# Side-chain changes in a minibinder against phosphinothricin N-acetyltransferase

The target is phosphinothricin N-acetyltransferase from *Limosilactobacillus*.

Target sequence: MTIKFELATNKDLPKIVEIYNEAIPTHQSTADLEPITIDDRIDWFNSFDDTHPIWLIKANDETVGWVALEQMYGRAAYQKSAEIAIYLSPNGQGKGIGPQAIQFLKDQAKELGLKAIAAYVLSQNLPSRKMFERSGFAEWGHLPKVCIFDDIERDIYIYGYHPND

Starting binder sequence: GFSRAESIEIMENLAEQLVNADEEMGEFYIEIAQDLIEESDPDLQPELREILEKAIAALKAALAARQ

Computed backbone of the complex, before any changes:
């Protein structure tokens, strides 16, 4: 299996939204509770640039996921920071792509001159928590009971990494 | 730690992820399942531990059967 990361273009937005929507009912990866539309994400997609990019994950030339270094909080002081997004379609899961995606983002963040990257992980998503720990991320924060899924409170863990330290 | 219900839910999700996992990722999910025992509520740990250990044994058997 050959894994490639390719910069996304506007024509890829439908696939990006499709993969994101597949994660919503799992209650493991996103705090969105309802499917989003392509129109909901046009401005979001256009906010990516050469300092905060979004890529497709290709396995044998098939799009199986996407990764991003998103702008953090929308304030100028955060311009050298990014929030990590990693989403895999069901057929891309369980194949070791997650750890490769994390390593790719670490390498890109260093190359782009970012000083801090952070992932927000739901407390019950133990595979993601362990993947970030094994990838050299540290627990920078723990937000207890900040999310509610079907009347069940969930925590957020914040895993952080400094690419040039 | 996780409640009894949360621990069972997490174990069920790990079992689902294991279905299509390759051998290396399957072993990773089993390791996560073993770690769950240590993150579970200590007051319920003896009974919950037995349930989770039986579930882990079943996951190991399922992974081995694919070879």
């Amino acid at each position: 299996m050959t894994i490639k990361f390719e910069l996304a273009t506007n024509k890829d937005l439908p696939k990006i939204v499709e993969i994101y929507n597949e994660a919503i009912p799992t209650h493991q990866s996103t705090a969105d509770l309802e499917p989003i539309t392509i129109d909901d994400r046009i401005d979001w997609f256009n906010s990516f640039d050469d300092t905060h990019p979004i890529w497709l994950i290709k396995a044998n030339d098939e799009t199986v996921g996407w990764v991003a270094l998103e702008q953090m909080y929308g304030r100028a002081a955060y311009q050298k920071s990014a929030e990590i997004a990693i989403y895999l379609s069901p057929n891309g899961q369980g194949k070791g792509i997650g750890p490769q995606a994390i390593q790719f983002l670490k390498d890109q963040a260093k190359e782009l001159g970012l000083k801090a990257i952070a992932a927000y992980v739901l407390s019950q998503n133990l595979p993601s928590r362990k993947m970030f720990e094994r990838s050299g991320f540290a627990e920078w924060g723990h937000l207890p009971k900040v999310c509610i899924f079907d009347d069940i409170e969930r925590d957020i863990y914040i895993y952080g990494y400094h690419p040039n330290d | 730690g996780f409640s009894r219900a949360e621990s069972i839910e997490i174990m069920e999700n790990l079992a689902e992820q294991l279905v299509n996992a390759d051998e290396e990722m399957g072993e990773f999910y089993i390791e996560i399942a073993q770690d769950l025992i240590e993150e579970s509520d200590p007051d319920l740990q003896p009974e919950l531990r037995e349930i989770l250990e039986k579930a882990i044994a079943a996951l190991k058997a399922a992974l081995a059967a694919r070879q």

All structures and effects on binding described here are computed predictions, not measurements.

## 1. Phe2→Met + Phe28→Tyr + Glu31→Val + Leu36→Ile

Together, these binder changes are predicted to impair binding severely. In the parent sequence, Phe2 rests against target Ser123, Gln124 and Leu126, Phe28 lies among target Pro127, Lys130, Met131 and Arg134, and Leu36 grazes target Leu126. Valine cannot keep the salt bridge from Glu31 to target Arg134, but the variant has no reliable placement, so no single cause can be assigned.

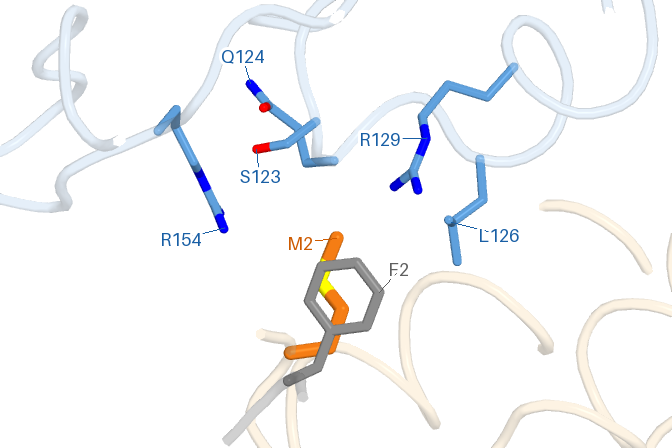
Phe2→Met near target Ser123, Gln124 and Leu126, with the old side chain gray, the new one orange and target residues blue. In every panel, a dashed line is a polar contact in that particular model; the text counts only contacts that most of the models share.

## 2. Ile32→Val

This design outperforms the parent sequence in silico and replaces it. On the binder's second helix, valine meets the same target residues as isoleucine: Leu126, Pro127 and Lys130. Binder Ala21 also gains contact with target Gly94. Being one carbon smaller but still β-branched, valine may let the helix settle more comfortably on this patch.

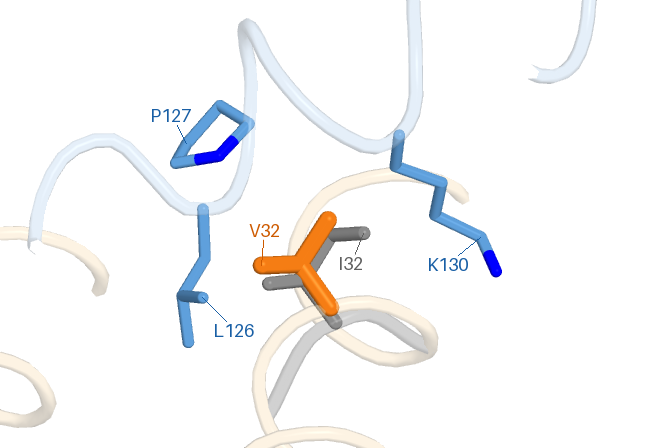
Ile32→Val beside target Leu126, Pro127 and Lys130.

## 3. Ala21→Glu + Val32→Ile

Predicted affinity falls sharply. The restored isoleucine keeps the same neighbours, but Glu21 only brushes target Gly94 and Lys95, whereas alanine sat against Gly94. Binder Asp22 loses its backbone hydrogen bond to that glycine, and binder Glu39 its salt bridge to target Arg129. A larger, charged residue may displace the binder's loop, adding to the cost of giving up valine.

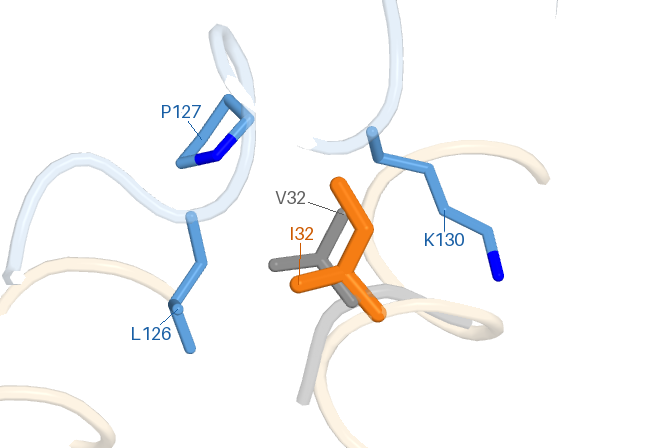
Val32→Ile beside target Leu126, Pro127 and Lys130.

## 4. Gln17→Trp + Val32→Leu

This pair is expected to hurt binding badly. In the parent sequence, Gln17 on the first helix just reaches target Pro127, which binder Val32 also contacts. Both replacements add bulk near that proline, so crowding is plausible, although there is no dependable model of the complex to confirm it.

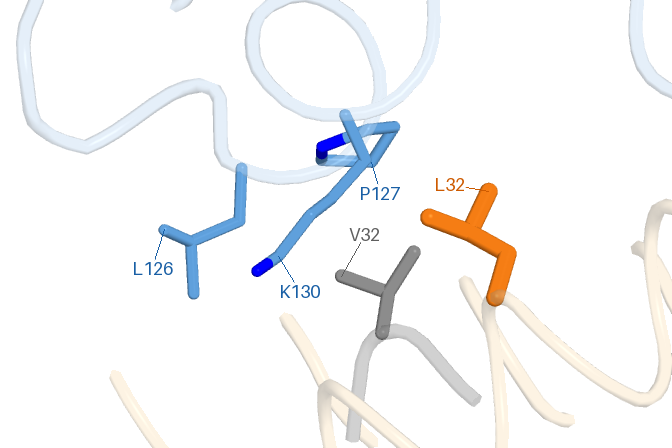
Val32→Leu with target Leu126, Pro127 and Lys130.

## 5. Glu6→Met + Asp35→Val

The design underperforms in silico by a wide margin. Met6 still touches target Arg154 but cannot form glutamate's salt bridge with it, and Val35 gives up the bridge to target Lys130 without finding another partner. Binder Glu39 also parts from target Arg129. New links from binder Gln17 to target Gln93 and from binder Glu31 to target Lys130 do not compensate, suggesting that at least one of the removed acids matters.

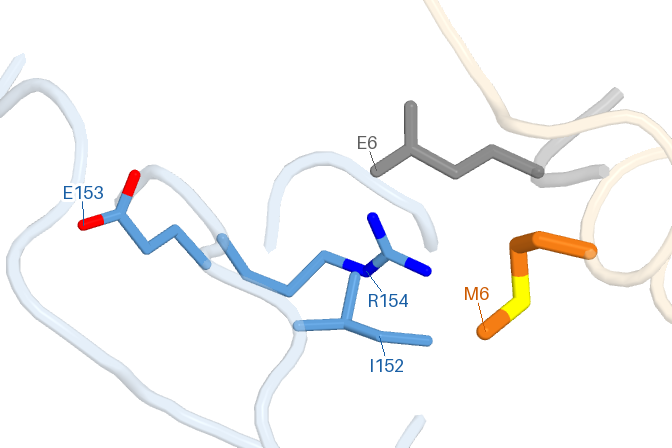
Glu6→Met near target Ile152, Glu153 and Arg154.

## 6. Leu14→Arg + Ala21→Gln + Phe28→Asp + Asp35→Ser

Predicted affinity drops steeply, and the binder cannot be placed with confidence. In the parent sequence, Leu14 and Phe28 cover target Pro127, Ala21 meets target Gly94, and Asp35 pairs with target Lys130. Burying charges against a nonpolar proline ring is probably costly, though that effect cannot be separated from the others.

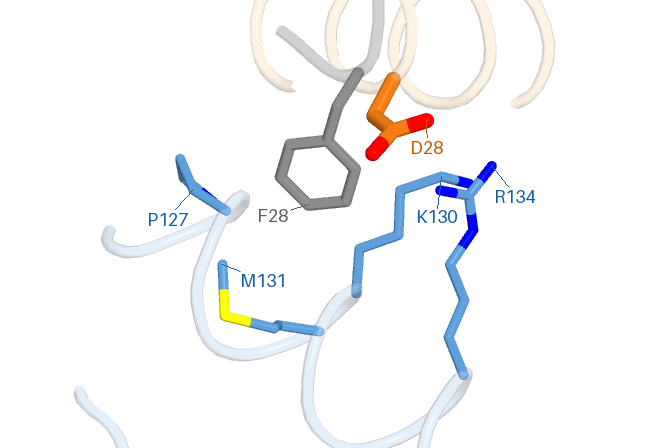
Phe28→Asp, overlaid on the parent's pose, with target Pro127, Lys130, Met131 and Arg134.

## 7. Asn13→Thr + Asp22→Asn + Val32→Ile + Asp35→Glu

These changes are predicted to impair binding. Binder residue 13 stays at the fringe of target Gln28, Asn22 keeps the backbone bond to target Gly94 while adding contact with Lys95, and Glu35 preserves the salt bridge to target Lys130. Ile32, however, lacks valine's contact with that lysine. Given design 2, the return to isoleucine is a likely contributor.

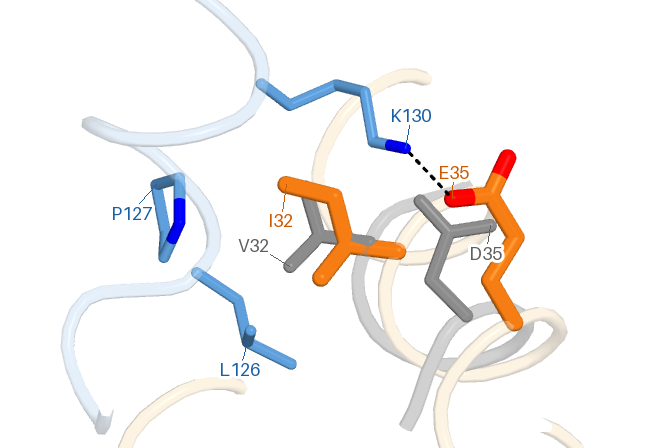
Val32→Ile + Asp35→Glu beside target Leu126, Pro127 and Lys130.

## 8. Met11→Gln + Leu59→His

Predicted affinity rises, and both changes join Val32 in the parent sequence. Neither position, on the binder's first and third helices respectively, makes lasting contact with the target before or after. Elsewhere, binder Asp22 gains contact with target Lys95, while binder Glu39 loses its bridge to target Arg129. The contacts do not explain the gain.

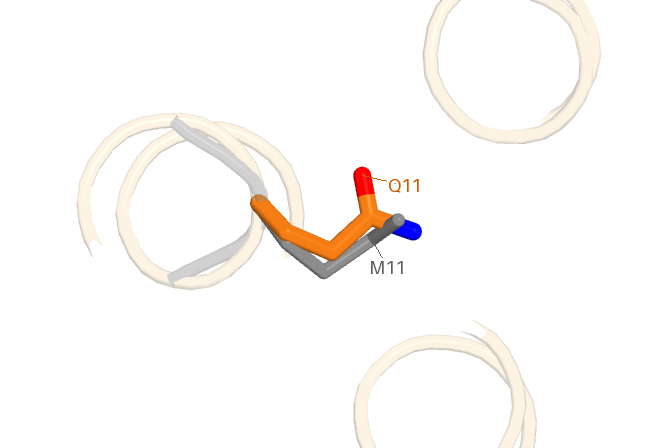
Met11→Gln, with no target residue near enough to draw.

## 9. Phe2→Tyr + Ala21→Leu + Phe28→Tyr + Glu31→Gln

This combination greatly underperforms the parent sequence in silico and yields no trustworthy bound structure. It adds hydroxyls to the rings facing target Leu126 and Met131, enlarges the residue beside target Gly94, and removes the charge paired with target Arg134. Design 1 also combines Tyr28 with loss of Glu31, which casts suspicion on those changes without isolating either.

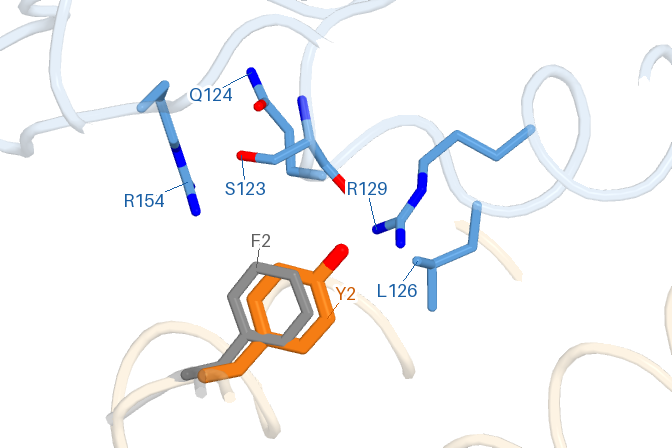
Phe2→Tyr, overlaid on the parent's pose, near target Ser123, Gln124, Leu126 and Arg129.

## 10. Phe28→Asn

On its own, this change is expected to hurt binding greatly. The phenyl ring on the binder's second helix spans target Pro127, Lys130, Met131 and Arg134, whereas asparagine offers only a hydrogen bond to Arg134. The site appears to need a broad nonpolar surface, which can cover proline, methionine and the aliphatic stems of the basic residues.

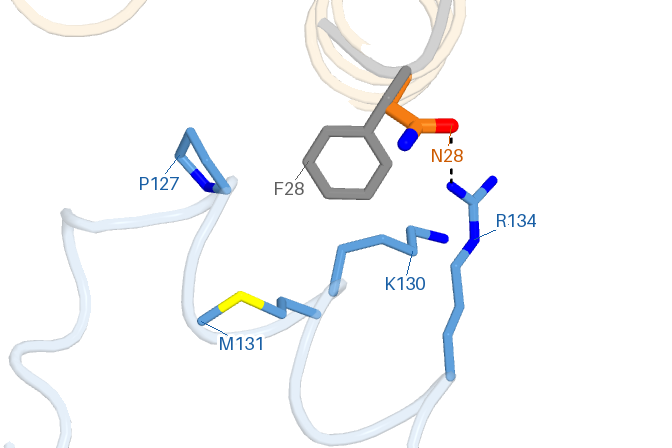
Phe28→Asn among target Pro127, Lys130, Met131 and Arg134.

## 11. Phe2→Leu + Met25→Asn

A large fall in predicted affinity follows, leaving the binding mode uncertain. Leucine removes the aromatic ring beside target Ser123, Gln124 and Leu126. Asparagine shortens and polarizes the side chain that lay along target Gly94, Lys95 and Gly96. Either could weaken packing, and flexible methionine may be particularly suited to such a glycine-rich loop.

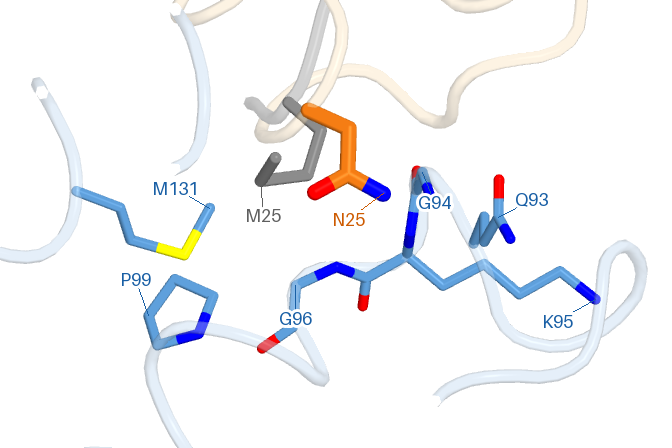
Met25→Asn, overlaid on the parent's pose, near target Gly94, Lys95, Gly96 and Pro99.

## 12. Glu6→Phe + Asp22→Lys + Met25→Leu + Glu31→Tyr

The set is predicted to impair binding heavily, and no credible arrangement emerges. It removes the acids that pair with target Arg154 and Arg134, puts a positive charge where binder Asp22 met target Lys95, and branches the side chain lying along that target loop. Lost charge complementarity is a reasonable, unproven explanation.

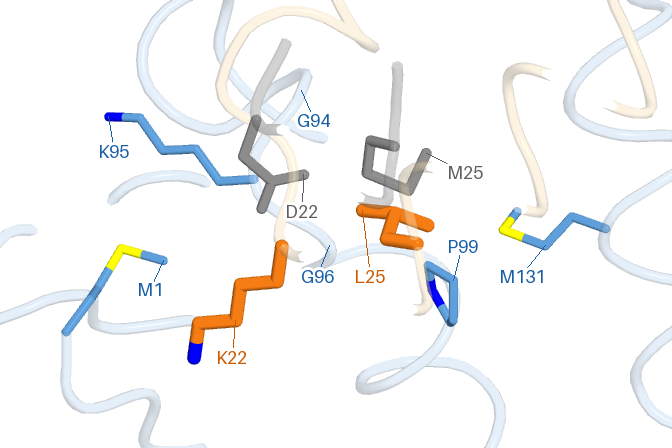
Met25→Leu + Asp22→Lys near target Gly94, Lys95 and Gly96.

## 13. Phe28→Asn + Leu36→Glu

In silico, this design falls far short of the parent sequence. Asn28 retains only a glancing contact with target Arg134, and binder Val32 loses target Pro127. Glu36 still touches target Leu126, now setting an acid against a nonpolar partner. As design 10 shows, losing the ring could suffice, so the cost of Glu36 is unknown.

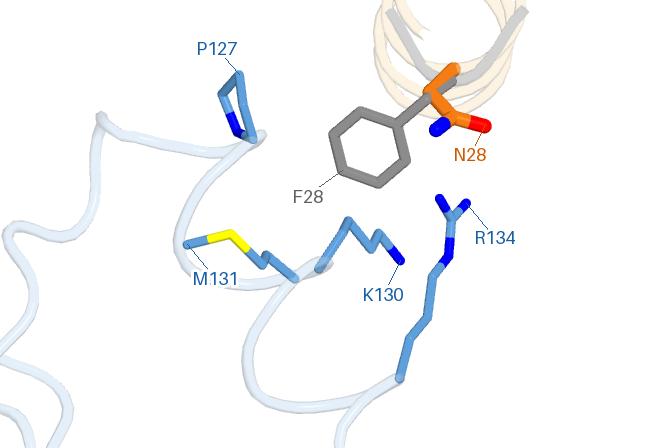
Phe28→Asn with target Pro127, Lys130, Met131 and Arg134.

## 14. Asn13→Thr

Predicted affinity is essentially unchanged, and the parent sequence keeps asparagine. Both small polar residues merely skim target Gln28 from the binder's first helix. This tolerance suggests that the decline in design 7 comes from its other changes.

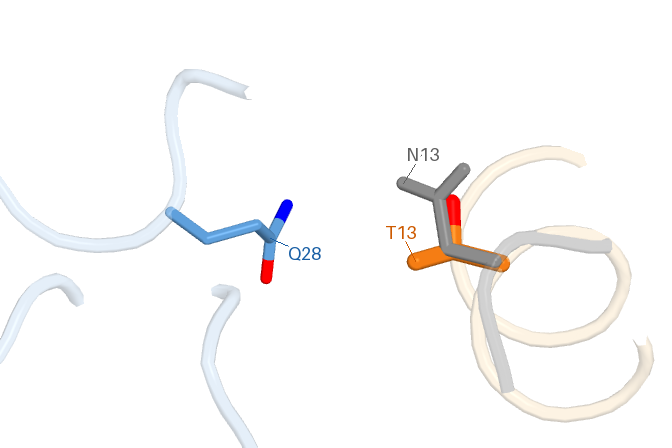
Asn13→Thr beside target Gln28.

## 15. Glu31→Trp + Asp35→Glu

These changes are expected to hurt binding. Tryptophan lies against target Lys130 and Arg134 but forfeits the salt bridge to the latter. The longer Glu35 hardly engages target Lys130, formerly aspartate's partner, and binder Val32 loses target Pro127. Extra surface seems a poor substitute for charge pairing here. Since Glu35 keeps its bridge in design 7, its behaviour probably depends on its neighbours.

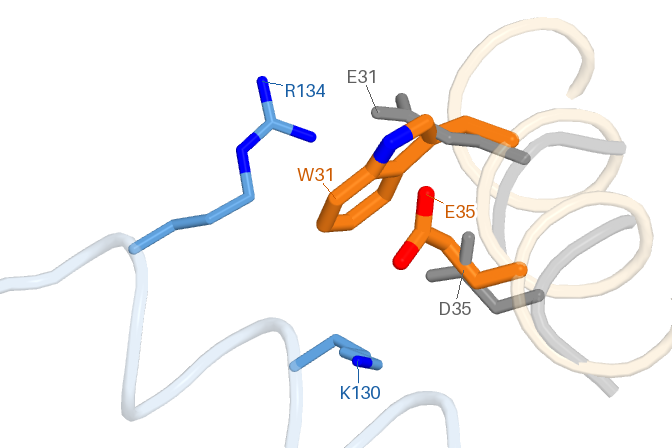
Glu31→Trp + Asp35→Glu facing target Lys130 and Arg134.

## 16. Phe2→Tyr + Gln11→Met + Gln17→Met + Asp22→Ser

This design is predicted to improve binding and becomes the parent sequence. Tyr2 stays against target Ser123 and Leu126, gives up Gln124, and adds hydrogen bonds to the Ser123 backbone and to target Arg129. Met17 settles on target Pro127, which glutamine scarcely reached. Ser22 loses contact with target Lys95 but keeps the backbone bond to target Gly94 and reinforces it through its hydroxyl. The restored Met11 stays out of the interface.

Binder Met25 now reaches target Pro99 and binder Tyr29 reaches target Gly94, while binder Ala21 and Val32 release target Gly94 and Pro127, respectively. The added hydrogen bonds and nonpolar contact plausibly explain the gain, but no one change can take the credit.

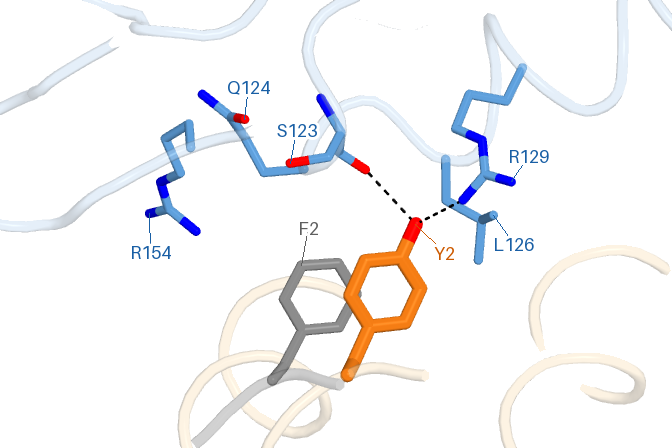
Phe2→Tyr near target Ser123, Gln124, Leu126 and Arg129.

## The resulting binder and the target's preferences

Design 16 is the best overall and far outperforms the start in silico. It carries Phe2→Tyr + Gln17→Met + Asp22→Ser + Ile32→Val + Leu59→His.

Final binder sequence: GYSRAESIEIMENLAEMLVNASEEMGEFYIEVAQDLIEESDPDLQPELREILEKAIAAHKAALAARQ

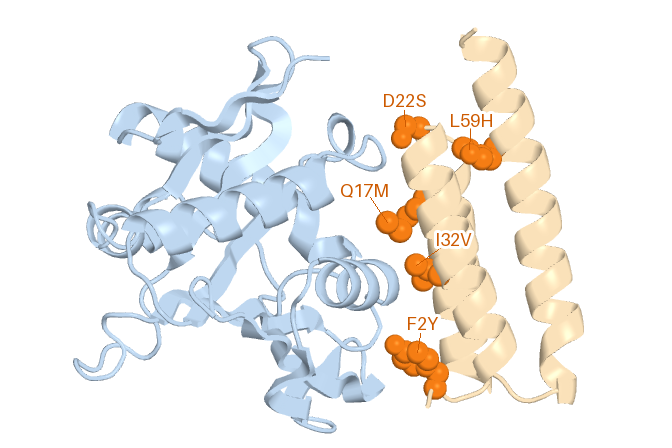
The final complex, with the target pale blue, the binder pale orange and side chains that differ from the start as orange spheres.

The predictions favor nonpolar coverage of the target helix bearing Leu126, Pro127 and Met131. The clearest evidence is for phenylalanine over asparagine at binder position 28 and compact valine over isoleucine at 32. Binder Ile10, Leu14, Met17, Tyr29 and Leu36 complete this surface. Around it, acids are favored: binder Glu6 and Glu9 facing target Arg154, and binder Glu31 and Asp35 facing target Arg134 and Lys130.

On evidence from combined changes, the target's Gly94 loop suits small binder residues at 21 and 22 and methionine at 25, while tyrosine at binder position 2 offers both packing and hydrogen bonding near target Ser123. The predictions argue against small polar residues at 28 and, less directly, against added bulk at 21, leucine at 32, or removal of the acids at 6, 31 and 35.